Biochemist: The target is ADP-dependent (S)-NAD(P)H-hydrate dehydratase from Eubacteriales: MIEINQDFADGVLHSRNPETNKNDYGRILCVCGSAGYTGAAYFSAQGAVRMGSGVVTLAVPQGAWPVLAVKLNEPVVRPVPQDENGRFSVDALPKLLALAEKADALLIGCGLGRSDTLTEIVCTLLEKAACQIVLDADGINSITGHKDILRRTAKPVVLTPHAGEFARLSGKPDATAADAAQFAQDDRCIVLYKGHRTRIFTPDGGCYRNTSGNPGMAKGGSGDVLAGMLVSLCGQGIDAVPAACTAAWLHGRAGDLAANALSEYGMTPSDMLTQLPILLKRYNSKTW

The starting minibinder is: HRRRRGGPMTPEDRAERAEDIKDDQEELADGLDFTVKSYKPKSSDKASLARLAAFAKQLKKMAANGDIDEAIYQEIYRQIKETLKKVFAAM

Folding the sequences together gives this model.
């Protein structure tokens, strides 16, 4: 068991070269959101922006597009075909695949909803994308009953389940962290098992435990921020396991700074998005 | 499809960028058409909805004609966002 702390994160993140450009810091695709459920898409896209992605593209169903296009400045928000319920339609799949081909990392799941069509879309993206994939929320729910896809992906997928999502995925209503460790090995994936002390389990039997965070972070949207941070680090060229560990650490630290500035009761995922770039001052190429 | 980082644009890079811009124009036009058709108009919204519909027609015409000027596309996108803000303020 390896503890994730500031020294761990400092071994992964380094100051940026002054002669770089946006193309050196990755192209992220987020396949997130549904009509009426735009907050998850917002938080995941902004998590990627604030973690330092060079280019963030957010693909959303047409019904979610106008609100997100107005609310987001930095991400490129792309409307794609939707079904009658405001979720991604199979007609979106050719565009999503074309975007995924250009991406350095792909986030799927935040705010998707659930349907048989989404299962088809998610499984097709998992099978065909060559880049690193982070699968969260309804992305994980969409492969429940179809977990064999995880063994066919180009790279081990990073799954970011909370306990309920993992219980459904694994088919074990009382699933434990030990079950998540076994799942990572058996199904060839990385499991970021969310909880009080988030643990990361690897396909080779590695185990990492986060040491940052506080109870004020237990609010809707917090996990979406984490998923965005994680996919951002992957897109910046950081290997998936160090990326997952560093994202968990910085996510908890952003939450701790938010709680300190405000309160555990009153902090929000928006406050964590404010704190994250302040934490990253540590890695500036110079002081100002 | 490979991505190149840095260096001058090749003819293949220019062709890819042109196709990307055309796809973006068509995609945005379809999204606007969807928005206009899905939105229940009120009298205060009619001018803004008409502008969104006009932008959709303009984008489709640009895509069909191969008019792929990025600066013009970005200015149209900016105006679309401002028009959407007016629609939301009227709701």
């Amino acid at each position: 068991m390896i503890e994730i702390n500031q020294d761990f994160a400092d071994g992964v993140l380094h100051s940026r070269n002054p002669e770089t450009n946006k193309n050196d810091y990755g192209r992220i695709l987020c396949v997130c959101g549904s009509a009426g459920y735009t907050g998850a898409a917002y938080f995941s896209a902004q998590g990627a922006v604030r973690m330092g992605s060079g280019v963030v593209t957010l693909a959303v169903p047409q019904g979610a597009w106008p609100v997100l296009a107005v609310k987001l400045n930095e991400p490129v928000v792309r409307p794609v075909p939707q079904d009658e319920n405001g979720r991604f339609s199979v007609d979106a799949l050719p565009k999503l695949l074309a975007l995924a081909e250009k991406a350095d990392a792909l986030l799927i799941g935040c705010g998707l909803g659930r349907s048989d069509t989404l299962t088809e879309i998610v499984c097709t993206l998992l099978e065909k994308a060559a880049c690193q994939i982070v699968l969260d929320a309804d992305g994980i729910n969409s492969i429940t009953g179809h977990k064999d896809i995880l063994r066919r992906t180009a790279k081990p997928v990073v799954l970011t389940p909370h306990a309920g999502e993992f219980a459904r995925l694994s088919g074990k209503p009382d699933a434990t962290a030990a079950d998540a460790a076994q799942f990572a090995q058996d199904d060839r994936c990385i499991v970021l098992y969310k909880g009080h002390r988030t643990r990361i389990f690897t396909p080779d039997g590695g185990c990492y435990r986060n040491t940052s965070g506080n109870p004020g972070m237990a609010k809707g949207g917090s996990g979406d921020v984490l998923a965005g941070m994680l996919v951002s680090l992957c897109g910046q060229g950081i290997d998936a396991v160090p990326a997952a560990c560093t994202a968990a650490w910085l996510h908890g630290r952003a939450g701790d700074l938010a709680a300190n500035a405000l309160s555990e009761y009153g902090m929000t995922p928006s406050d964590m998005l404010t704190q994250l770039p302040i934490l990253l001052k540590r890695y500036n190429s110079k002081t100002w | 499809h490979r991505r190149r980082r840095g260096g001058p644009m090749t003819p293949e890079d220019r062709a890819e960028r042109a196709e990307d811009i055309k796809d973006d124009q068509e995609e945005l036009a379809d999204g606007l058409d969807f928005t206009v058709k899905s939105y229940k108009p009120k009298s205060s919204d009619k001018a803004s909805l008409a502008r969104l519909a006009a932008f959709a027609k303009q984008l489709k015409k640009m895509a069909a004609n191969g008019d792929i000027d990025e600066a013009i596309y970005q200015e149209i996108y900016r105006q679309i966002k401002e028009t959407l803000k007016k629609v939301f303020a009227a709701m």

Structural biologist: All structures and shifts in binding here are computed, and none is confirmed by measurement.

Biochemist: What does G31Y do in the binder's first helix?

Structural biologist: Gly31 just grazes the target's Gln62 and Pro79. Tyrosine is a large predicted loss, so the start remains the working design. No reliable bound arrangement emerges, perhaps because the helix lies too close to the target to admit a ring.

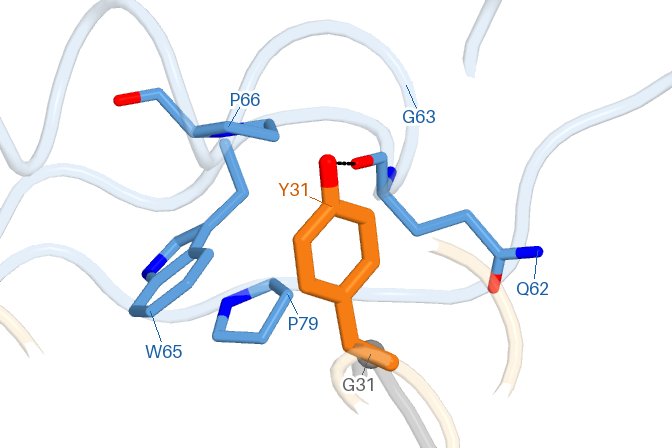
G31Y, with the old side chain gray, the new one orange, and target residues Gln62, Gly63, Trp65, Pro66 and Pro79 blue. Only one of the repeated predictions is pictured each time, with dashes for its possible hydrogen bonds; only those that persist from model to model count as bonds in the text.

Biochemist: What about D20E with N65D?

Structural biologist: Asp20, in helix 1, forms a salt bridge with target Lys102, while Asn65, in helix 2, has no lasting contact. The pair is expected to help, and both enter the working design. Glu20 keeps the bridge and also rests against Lys102; Asp65 stays off the interface. Longer reach or extra negative charge could contribute, but the effects can't be separated.

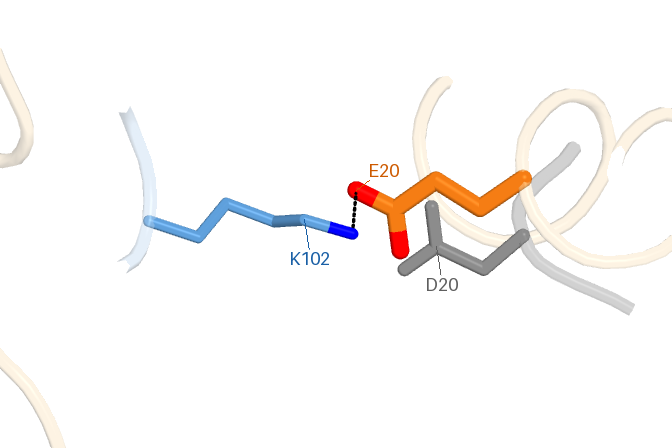
D20E beside target Lys102.

Biochemist: And E27D with I80L?

Structural biologist: Glu27, in helix 1, lies against target Arg78, Pro79 and Lys95, pairing with both positive charges. Ile80, in helix 3, only brushes target Trp65. This design is disfavored by the calculation and set aside. Asp27 keeps both bridges but no longer packs against Arg78, and Leu80 settles onto Trp65. Binder Glu20 also trades target Lys102 for Arg27. That rearrangement may be costly, though either change could be responsible.

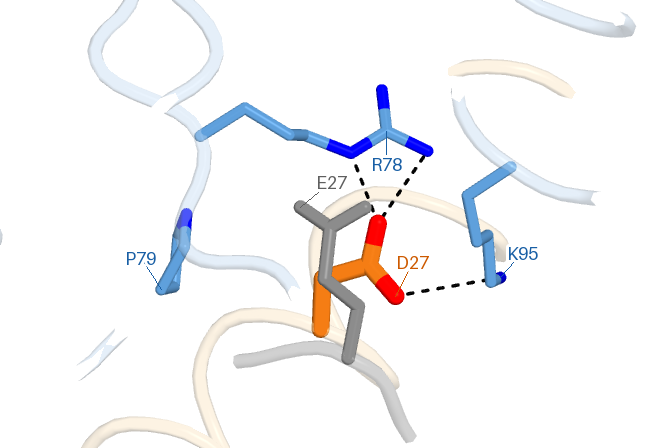
E27D with target Arg78, Pro79 and Lys95.

Biochemist: How do E20A and E27K fare together?

Structural biologist: These glutamates pair with the target's Lys102, Arg78 and Lys95. Replacing them is predicted to weaken binding greatly, so both stay. The binder can't be placed with confidence, plausibly because two attractive charges vanish and a lysine now faces a positive patch.

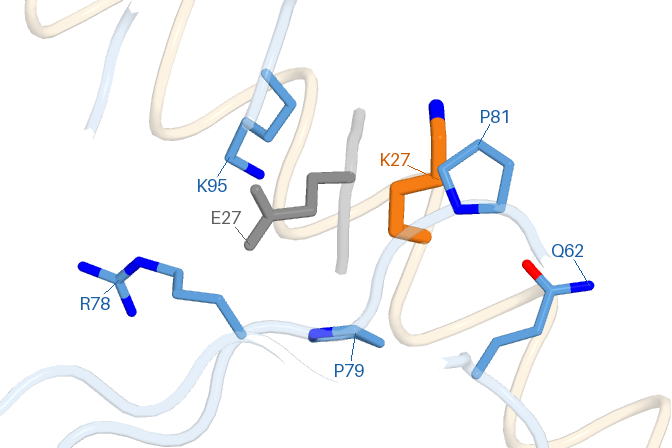
E27K with target Gln62, Arg78, Pro79, Pro81 and Lys95.

Biochemist: What happens with E20D and F88M?

Structural biologist: Glu20 leans on and pairs with target Lys102, and Phe88, in helix 3, touches target Pro66. The result is a predicted gain and becomes the working design. The restored Asp20 retains the bridge, while Met88 reaches target Pro66, Val67 and Val70. Binder Tyr39 also meets Pro66, and binder Leu84 meets Val70. Flexible methionine may follow this nonpolar surface better than a rigid ring, though its contribution isn't isolated.

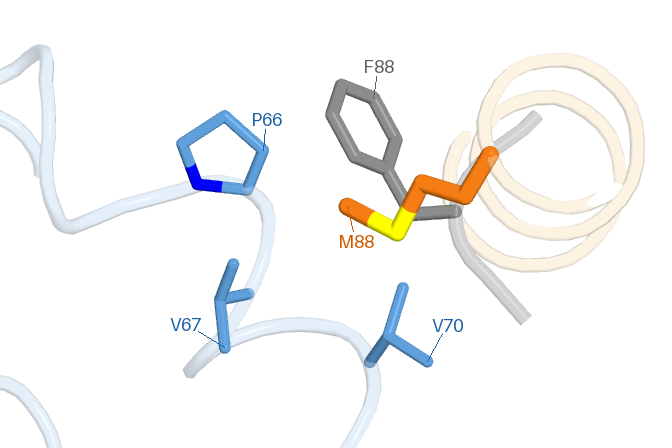
F88M with target Pro66, Val67 and Val70.

Biochemist: What about Y77K, in helix 3?

Structural biologist: Tyr77 skims the target's Trp65, Ala69 and Val77. Predicted binding is about the same, and the working design keeps tyrosine. Lys77 only grazes target Val76, so one marginal contact probably replaces another.

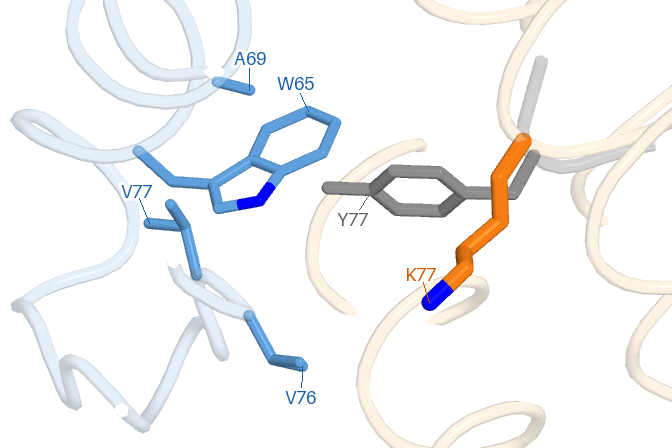
Y77K with target Trp65, Ala69, Val76 and Val77.

Biochemist: And H1N with R2P, in the binder's opening loop?

Structural biologist: His1 has no stable partner, while Arg2 forms a salt bridge with target Asp104. The calculation shows no real preference, so neither change is kept. Neither new residue holds a contact, suggesting that this bridge from a probably mobile tail is worth little.

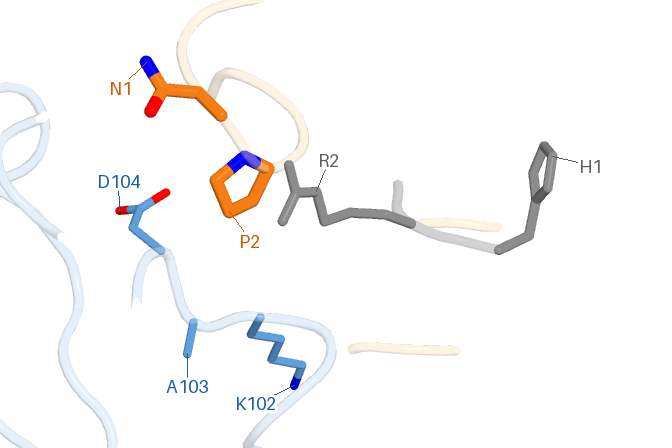
H1N and R2P near target Lys102, Ala103 and Asp104, with the old binder overlaid on the new pose.

Biochemist: What does E27M do?

Structural biologist: Glu27 bridges to target Arg78 and Lys95 and lies against both, as well as Pro79. Methionine is expected to make little difference, so glutamate stays. Met27 loses the bridges but still rests on Arg78 and Lys95, and binder Leu28 picks up target Pro79. Nonpolar contact with those long basic side chains may compensate for the missing charge.

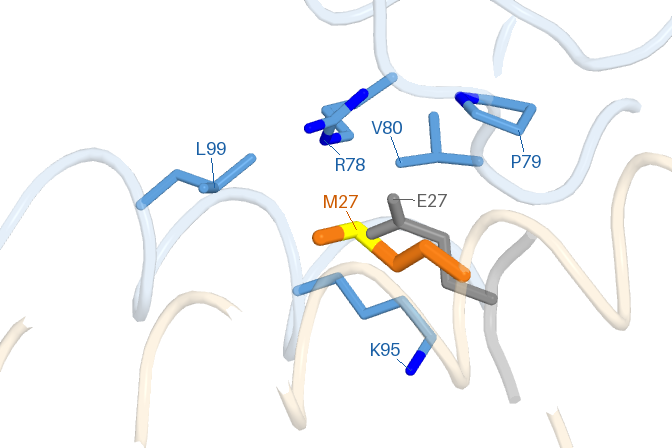
E27M with target Arg78, Pro79, Val80, Lys95 and Leu99.

Biochemist: And E27D on its own?

Structural biologist: Glu27 starts with those same partners. Shortening it leaves predicted binding roughly level, and the working design stands. Asp27 holds both bridges, though it packs only against target Lys95. The earlier loss with I80L may therefore reflect the leucine or the combination, but that design also differs at binder positions 20 and 88.

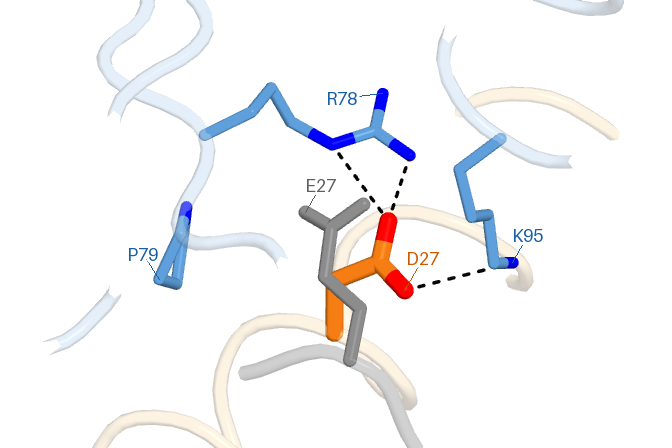
E27D beside target Arg78, Pro79 and Lys95.

Biochemist: How about L28V, in helix 1?

Structural biologist: Leu28 sits against target Trp65. Valine is favored by the calculation and joins the working design. It keeps that contact, while binder Asp20 gains a bridge to target Arg78 and binder Asp24 packs against the same arginine. Other contacts go, including Asp24's bridge to target Lys95. A smaller side chain may let the helix seat better, but the contacts don't establish the cause.

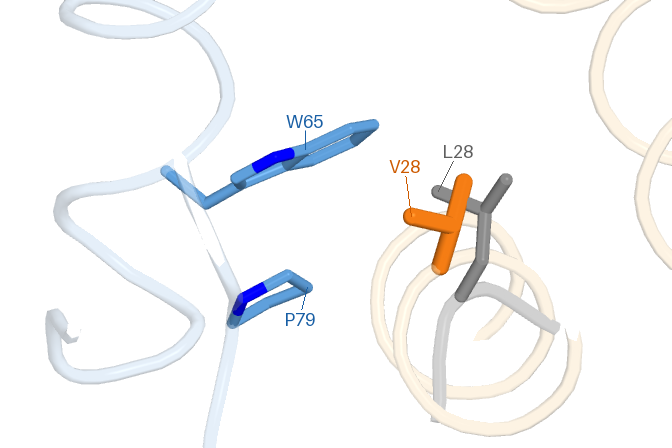
L28V with target Trp65 and Pro79.

Biochemist: What comes of G6Y with D24P?

Structural biologist: Gly6, in the opening loop, lightly touches target Asn21. Asp24, in helix 1, packs and pairs with target Arg78. The changes are expected to hurt badly and are dropped. Neither new residue keeps a steady contact, and the binder shifts, losing its Asp20 bridge to Arg78 and contacts with target Gln82 and Trp65. Proline is the likelier culprit, since it removes a charge and disrupts helices, but it isn't tested alone.

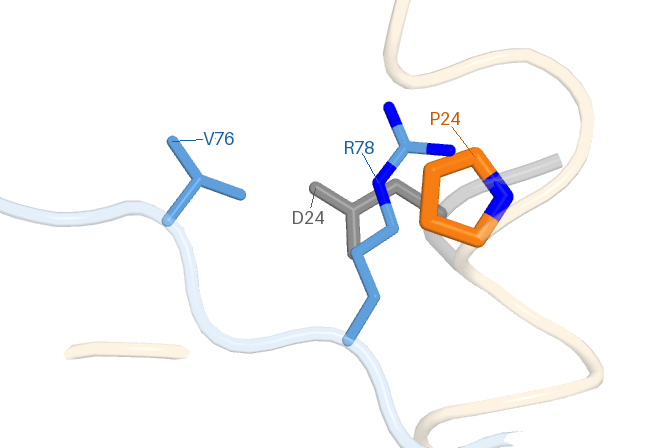
D24P with target Val76 and Arg78.

Biochemist: And E27I with M88W?

Structural biologist: Glu27 bridges to target Arg78 and Lys95, while Met88 covers target Pro66, Val67 and Val70. This is a large predicted loss, and neither change carries forward. Ile27 lies against target Arg78, Pro79 and Lys95 without bridges, Trp88 misses Val70, and binder Tyr39 leaves Pro66. Since methionine is tolerated at 27, lost charge alone seems insufficient. Tryptophan's bulk or isoleucine's branching could be at fault.

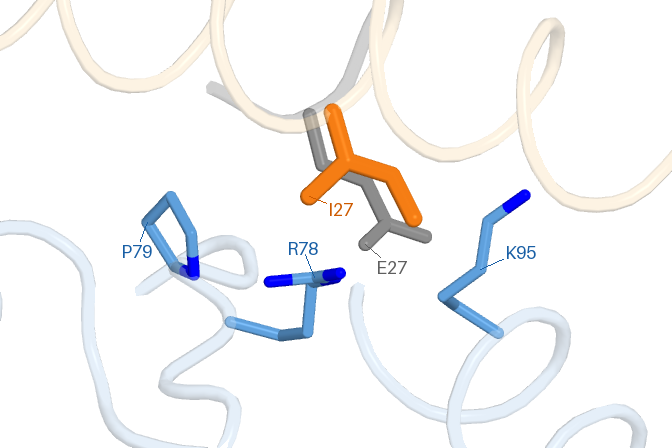
E27I with target Arg78, Pro79 and Lys95.

Biochemist: What about E16L and D24G, both in helix 1?

Structural biologist: Glu16 hardly reaches target Lys102, whereas Asp24 holds target Arg78 through packing and a salt bridge. The pair is strongly disfavored by the calculation, leaving the working design intact. Leu16 has no lasting contact, Gly24 only brushes Arg78, and binder Leu84 loses target Val70. As with proline, losing both the acid and helix stability at 24 could explain it, though again a second change is present.

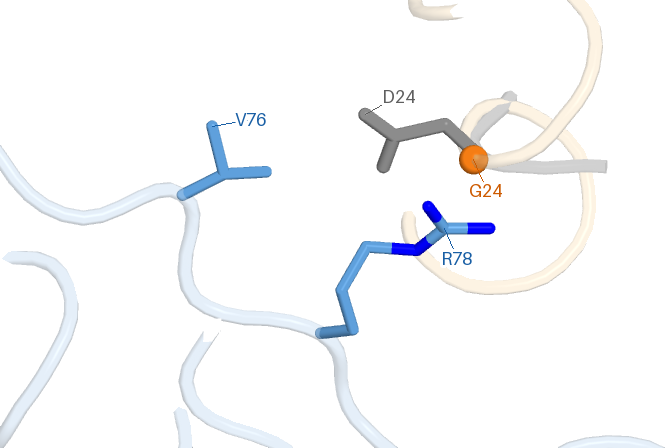
D24G with target Val76 and Arg78.

Biochemist: What does F34L do?

Structural biologist: Phe34, in helix 1, spans the target's Gln62, Gly63 and Gln82. Leucine is predicted to weaken binding sharply, so phenylalanine stays. Leu34 reaches only Gln62, and binder Asp20 loses its bridge to target Arg78. The broad, flat ring probably covers a surface that leucine cannot.

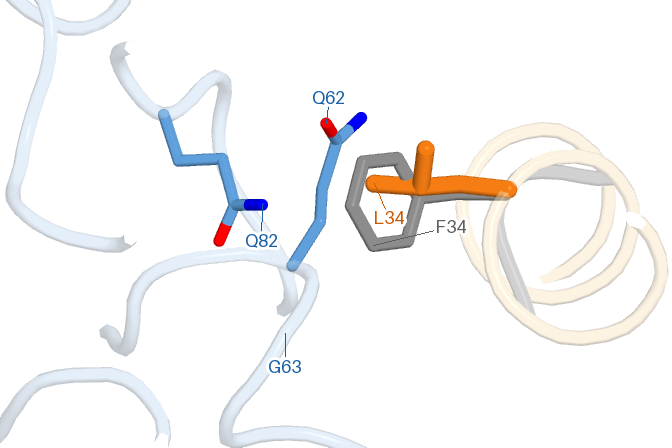
F34L with target Gln62, Gly63 and Gln82.

Biochemist: Which design comes out best overall?

Structural biologist: The one carrying L28V, N65D and F88M, which together are predicted to strengthen binding greatly over the start: HRRRRGGPMTPEDRAERAEDIKDDQEEVADGLDFTVKSYKPKSSDKASLARLAAFAKQLKKMAADGDIDEAIYQEIYRQIKETLKKVMAAM

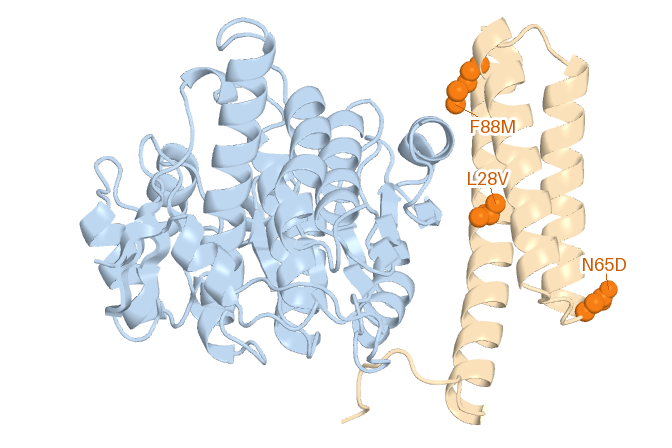
The whole final complex, with the target pale blue, the binder pale orange and the side chains that differ from the start as orange spheres.

Biochemist: So what does this target want from a binder?

Structural biologist: The predictions favor an acidic stretch of helix 1, with Asp20, Asp24 and Glu27 facing the target's Arg78, Lys95 and Lys102. Position 27 also accepts aspartate or methionine. Alongside, they favor closely fitted nonpolar side chains: compact Val28, with Leu32, on target Trp65; Leu84 and flexible Met88 over target Pro66 and Val70; and aromatic Phe34 across target Gln62, Gly63 and Gln82. Binder positions 1, 2 and 77 appear more forgiving.

The predictions argue against a bulky ring at binder position 31 or a smaller side chain at 34. Less certainly, because the changes come in pairs, they disfavor positive charge at 27, proline or glycine at 24, and isoleucine at 27 combined with tryptophan at 88.